Mutations in a minibinder against an Amycolatopsis 3'-5' exonuclease

Target, 3'-5' exonuclease from Amycolatopsis: MEADLLNVVDVEATCWEKQPPPGQASEIIEIGLTVVDLRAGERVAKHRILVRPARSEVSPFCTELTGLTQSEVDGGLSFQEACRTLAVRHRTAELPWASWGDYDRNQFARQCRHTGTEYPFTGQHTNAKVAFTAACGLRRRPGMAQALAVAGLPLEGRHHRGDDDAWNIAALVLEIAKRGAWPRG

Starting binder: RDEELAAKFAAYLKKEVEDFYNEEFMKNLYYLYANYKDRDNIDALAKPIGLDYDEFVEIYEEFKRQ

Backbone model:
Amino acid sequence: MEADLLNVVDVEATCWEKQPPPGQASEIIEIGLTVVDLRAGERVAKHRILVRPARSEVSPFCTELTGLTQSEVDGGLSFQEACRTLAVRHRTAELPWASWGDYDRNQFARQCRHTGTEYPFTGQHTNAKVAFTAACGLRRRPGMAQALAVAGLPLEGRHHRGDDDAWNIAALVLEIAKRGAWPRG
Amino acid sequence: RDEELAAKFAAYLKKEVEDFYNEEFMKNLYYLYANYKDRDNIDALAKPIGLDYDEFVEIYEEFKRQ
């Protein structure tokens, strides 16, 4: 029996400095997933899935923010294929999952609805930002980088790259768990 | 159109988030919310500076009460 595996997820999506062009809306273009073993207190796997947008383009603003180019994401899986990979290879329909804030869950829900794609996650989702804020007695919910500083943890890799962000969020999850404050259940 | 308020909001927001210092980006968040209140677009743009939509709205409303 697997003890306490948790999927920590962070996504990047197409975005614009101003309104999206007519007919375009945000679509996931990168999925970062870190597997946490809560019993061992370790991050045990780090995955990156590039996703090809179907109806939007990677704007120059989006590239500046995320480091992702149109050519990179054009080589990714379709959104439907990415969701199937999550469910089949990473057991997202079986394991609990977490993200920093609610955006990732909301974006998956919106995009699955709009594309007719089967939602790949369980309903057992934890907003790690909320859990961290409570565990540390903070007045305002911090962004990931601020939370790392509060916890005295390094920012590993590149901020705004989904796999690195998921890896860093997982370190914060482990900090919450070390304090006995990670929701179980 | 209120460029002075957008610039003041950008400065106010910068104090709250520190992760992202581009003044033009912060001013554009003011314009996008003030004119459109498009939750999905604000949701996507606020995430890089560490905010969920509701947190962004709370900061905006605090600013407006000044």

All structures and outcomes here are computational predictions, and none has been tested experimentally.

Variant 1, p.Asn28Leu/p.Leu45Met, produces predicted binding equivalent to that of the starting design. In binder helix 2, Leu28 gives up the asparagine's hydrogen bond to target Glu17 but stays against that residue and reaches Phe61. In helix 3, Met45 keeps the leucine's contacts with target Cys15 and Phe61 and adds Trp16. The extra packing may offset the lost bond. Neither mutation is kept.

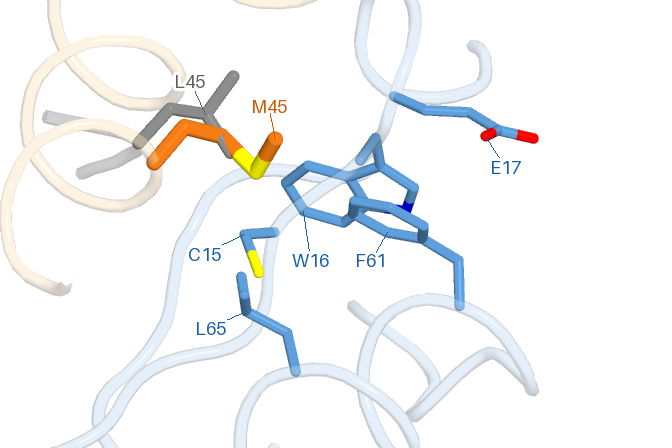
p.Leu45Met near target Cys15, Trp16 and Phe61, with the old side chain gray, the new one orange and target residues blue. Only one of the repeated predictions is pictured each time, with dashes for its possible hydrogen bonds; the text follows the consensus of the predictions, so the two can differ.

The result for p.Asp52His is poorer predicted binding. Asp52, in a binder loop, forms a salt bridge with target Lys129, rests on Gly101 and hydrogen bonds to the backbone of Asp102. Histidine only lies against Asp102 and Tyr103. Losing the polar bonds apparently costs more than is gained by removing a negative charge beside Asp102, and the aspartate stays.

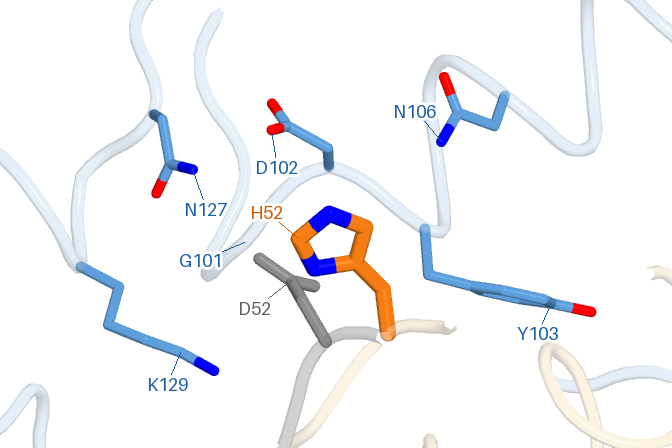
p.Asp52His with target Gly101, Asp102, Tyr103 and Lys129.

For the p.Asp40Gly/p.Asp43Glu variant, the predicted strength of binding grows. Both aspartates, in binder helix 3, originally pair with target Arg110. Gly40 only grazes it, while Glu43 retains the salt bridge and the packing on target Tyr103 and adds a hydrogen bond to Asn106. The longer side chain may suit this polar patch better, although the two mutations cannot be credited separately. This becomes the best design so far.

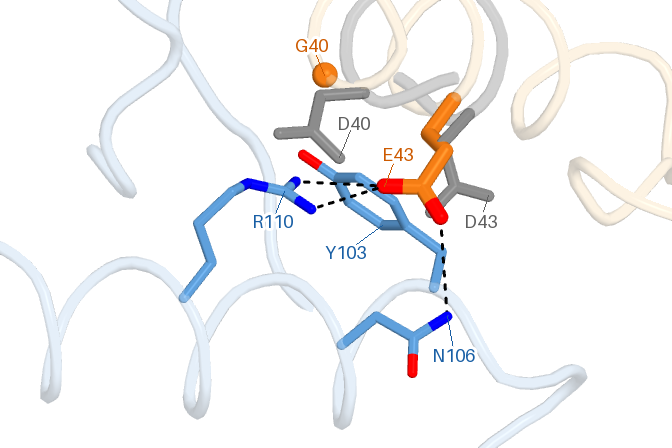
p.Asp40Gly/p.Asp43Glu with target Tyr103, Asn106 and Arg110.

With p.Tyr21Lys/p.Asn41Leu, the binder is predicted to bind the target worse. Loop residue Tyr21 has no stable target contact, and lysine there gains a hydrogen bond to target His160. Asn41, in helix 3, hydrogen bonds to the backbone of target Trp16 and Lys18 and sits against Trp16 and Pro20. Leucine's side chain cannot form such bonds and only skims this loop. That is a plausible cost, but either mutation could contribute, and both are dropped.

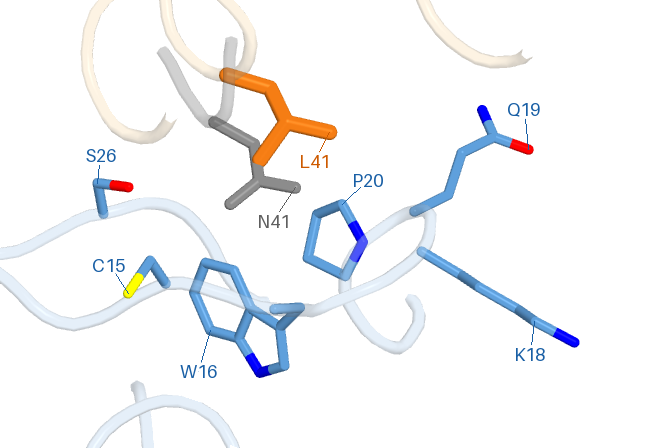
p.Asn41Leu beside target Trp16, Lys18, Gln19 and Pro20.

The next variant, p.Ala44Gly, represents no predicted change from the best design so far. The methyl group of Ala44, in helix 3, rests on target Tyr103, which glycine hardly reaches. Binder Asp52 also loses a hydrogen bond to the Tyr103 backbone. This design seems to tolerate both losses, but the mutation is not adopted.

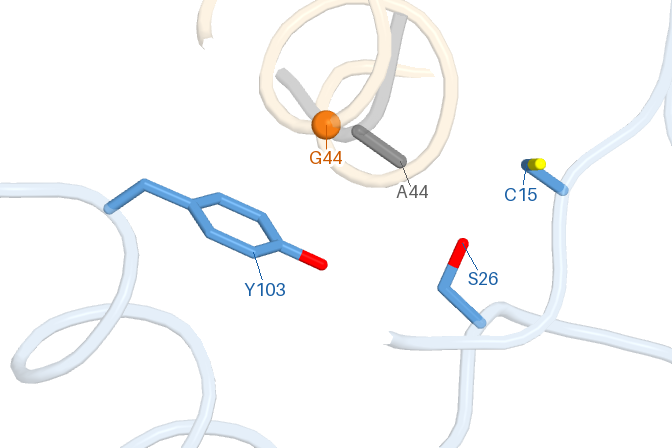
p.Ala44Gly with target Cys15, Ser26 and Tyr103.

On its own, p.Leu45Met produces modelled binding equivalent to that of the best design so far. Methionine keeps the contact with target Phe61 and trades Cys15 for Glu17, while binder Asn41 stops packing against target Trp16. As in the first variant, either hydrophobic side chain appears adequate here. Leu45 remains.

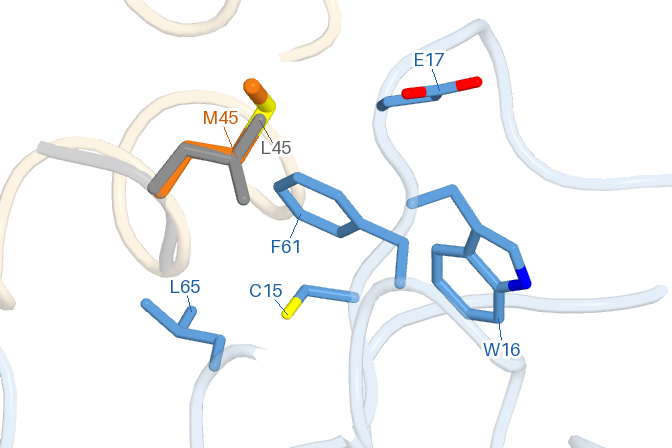
p.Leu45Met with target Cys15, Glu17 and Phe61.

The result for p.Asp19Gln/p.Asp52Gly is much poorer predicted binding. Binder loop residue 19 leaves target Gly143 and Gln146 and, as glutamine, hydrogen bonds to His159. Gly52 forfeits the salt bridge with target Lys129 and the hydrogen bonds to the backbone of Asp102 and Tyr103. Together with the histidine result, this suggests that Asp52 is an anchor, although the change at position 19 may share the cost. The pair is discarded.

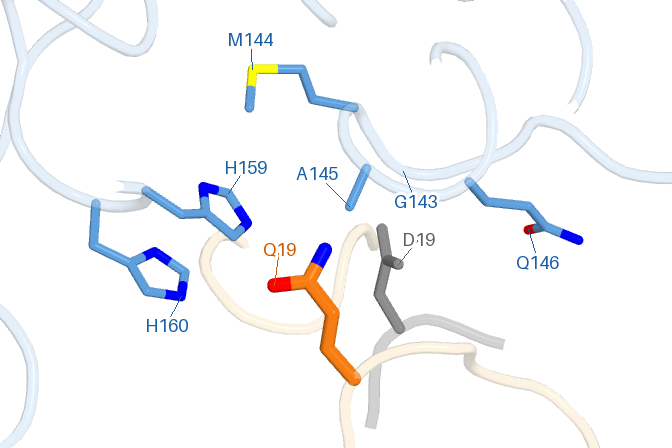
p.Asp19Gln with target Gly143, Gln146 and His159.

For the p.Phe25Met variant, the computed strength of binding increases. In helix 2, phenylalanine lies against target Phe61 and Leu65, whereas methionine lies against Phe61 and Glu17. A nearby binder loop also shifts its contacts: Asp19 releases target Gly143 and Gln146, and binder Glu18 now meets Gly143 and hydrogen bonds to the backbone of Ala145 and Gln146. A flexible side chain in place of a rigid ring may let this region settle more closely. The mutation joins the best design so far.

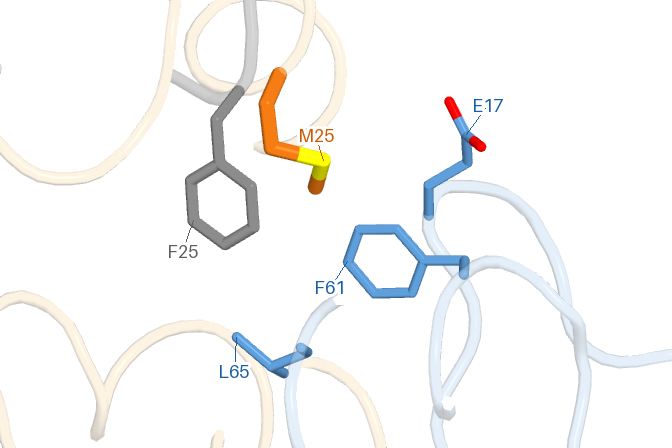
p.Phe25Met with target Glu17, Phe61 and Leu65.

With p.Val17His, the binder is expected to bind the target far worse. Binder loop residue Val17 only brushes target Gln146, and histidine finds no lasting partner. Its neighbor Glu18, however, loses its hold on target Gly143, Ala145 and Gln146. Valine may matter more for shaping the loop than for any direct contact, and it is retained.

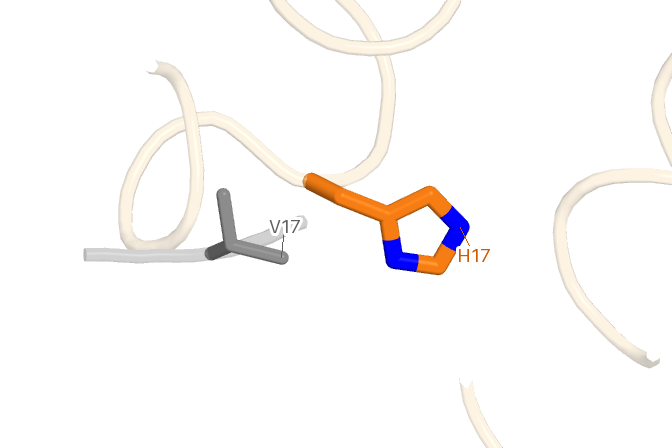
p.Val17His, with the old binder laid onto the new pose and no target residue close enough to be drawn.

Applied to the design containing Met25, p.Ala44Gly is a predicted regression from the best design so far. Contact with target Tyr103 again fades. This time binder Glu18, Phe20 and Met25 also lose interactions with target Ala145, His160 and Glu17, respectively, although other binder residues pick up Glu17. Since the same mutation was neutral earlier, its cost seems to depend on how the rest of the binder is seated. Ala44 stays.

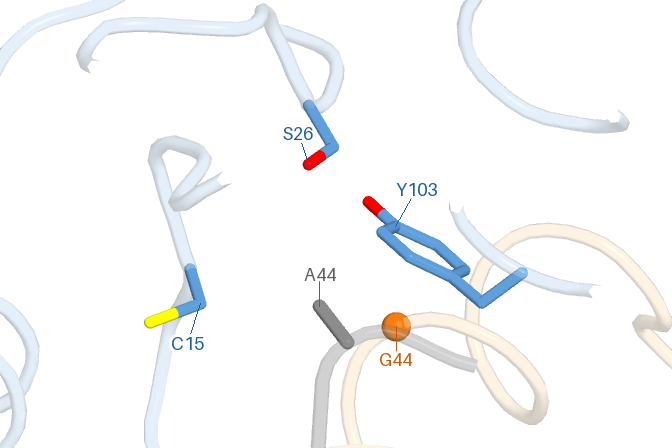
p.Ala44Gly in the Met25 design, with target Cys15, Ser26 and Tyr103.

Compared with the best design so far, p.Tyr21Lys alone produces looser predicted binding. Tyrosine makes only glancing contact with target Leu65, and lysine makes no persistent contact. Binder Phe20 and Pro48 both come away from target His160, and Met25 from target Glu17. The aromatic ring may therefore support the residues that do the packing, which would also fit the earlier variant containing Lys21. The mutation is rejected.

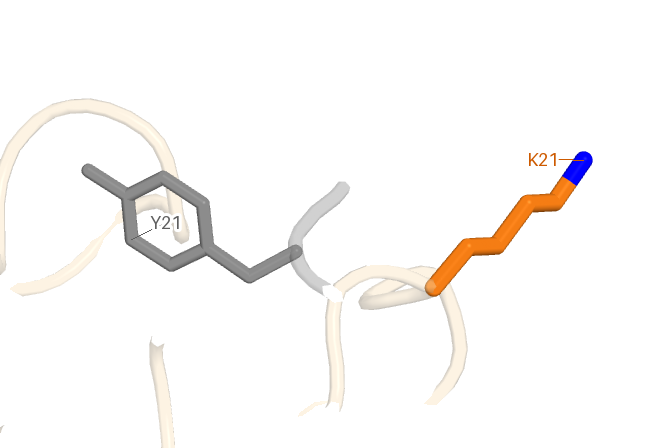
p.Tyr21Lys, with the old binder laid onto the new pose and no target residue near enough to be shown.

The result for p.Asp2Leu/p.Ala44Gly is much poorer modelled binding. Position 2, in binder helix 1, has no regular target contact as either residue. Gly44 once more nearly loses target Tyr103, and binder Glu18 detaches from target Gly143, Ala145 and Gln146, although binder Asp19 gains a hydrogen bond to the Gln146 backbone. The contacts do not clearly explain why the drop exceeds that for p.Ala44Gly alone. Neither mutation is carried forward.

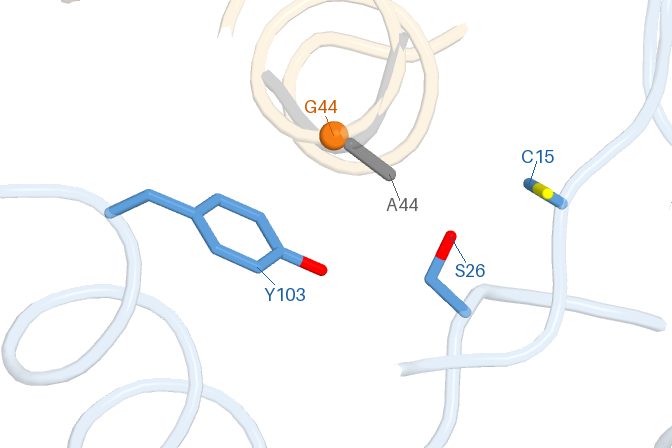
p.Ala44Gly in the double mutant, with target Cys15, Ser26 and Tyr103.

For the p.Val17Gln variant, the predicted strength of binding shrinks. Glutamine makes only marginal contact with target Arg141 and Gln146, and binder Glu18 again loses its packing and backbone hydrogen bonds. Both larger, polar replacements at this position thus fare worse, suggesting that the loop prefers the compact, branched valine, which stays.

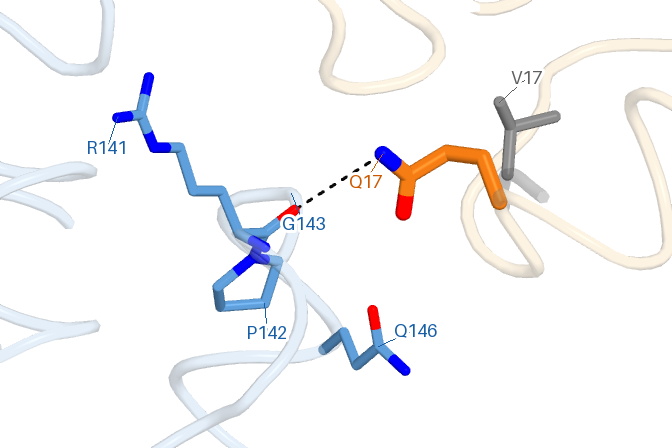
p.Val17Gln with target Arg141, Gly143 and Gln146.

With p.Pro48His, the binder is predicted to bind the target no differently. In the loop after helix 3, histidine preserves the proline's packing against target Leu65 and His160 and adds a hydrogen bond to His160. Binder Glu18 loses its contacts here too, so either the new bond compensates or that loss is not always costly. Pro48 is kept.

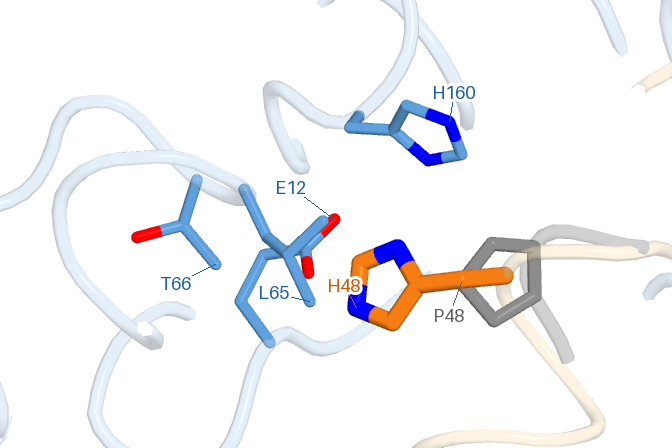
p.Pro48His with target Leu65 and His160.

The variant p.Arg39Leu represents no change in predicted binding from the best design so far. Arg39, in binder helix 3, places a positive charge near target Arg110. Leucine removes that pairing but makes no steady contact of its own. Any repulsion is probably weak, perhaps screened by solvent, and the mutation is not adopted.

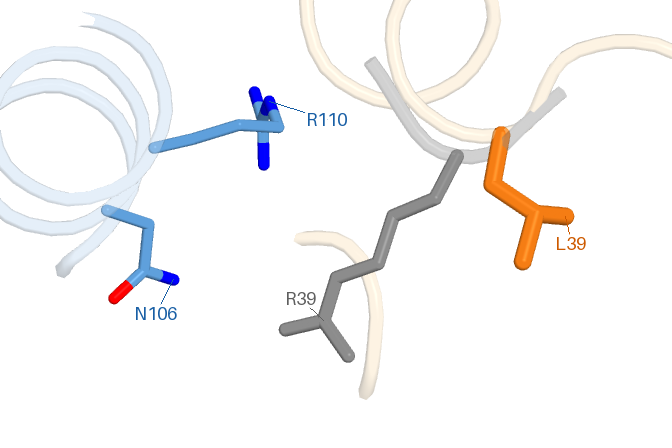
p.Arg39Leu with target Asn106 and Arg110.

The best design overall carries p.Phe25Met/p.Asp40Gly/p.Asp43Glu. It is predicted to bind far better than the starting design, and its interface is modelled with confidence.

Final binder: RDEELAAKFAAYLKKEVEDFYNEEMMKNLYYLYANYKDRGNIEALAKPIGLDYDEFVEIYEEFKRQ

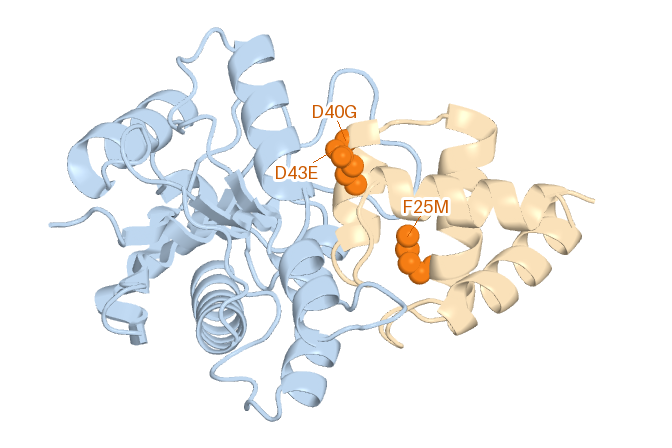
The final complex, with the target pale blue, the binder pale orange and the side chains that differ from the start as orange spheres.

Against this target, the predictions favor acidic binder residues facing its basic ones: aspartate at 52 for Lys129 and the backbone of Asp102 and Tyr103, and glutamate at 43, introduced together with Gly40, for Arg110 and Asn106. Further salt bridges, never tested by mutation, join binder Glu16 to target Arg140, binder Glu55 to target Lys129 and Arg141, and binder Lys47 to target Asp10 and Asp104.

The target surface around Phe61, Leu65 and His160 favors mostly hydrophobic partners: methionine over phenylalanine at binder position 25, leucine or methionine at 45, and proline or histidine at 48, alongside Phe20. Binder Ala44 rests on target Tyr103, and binder Asn41 and Glu18 hydrogen bond to the target backbone at Trp16 and at Ala145 and Gln146, respectively.

The predictions argue against removing the carboxylate at binder position 52, placing larger polar residues at 17, replacing Tyr21 with lysine, using glycine at 44 once Met25 is present and, less certainly, putting leucine at 41. Val17 and Tyr21 show that a binder residue with almost no target contact can still matter to predicted binding.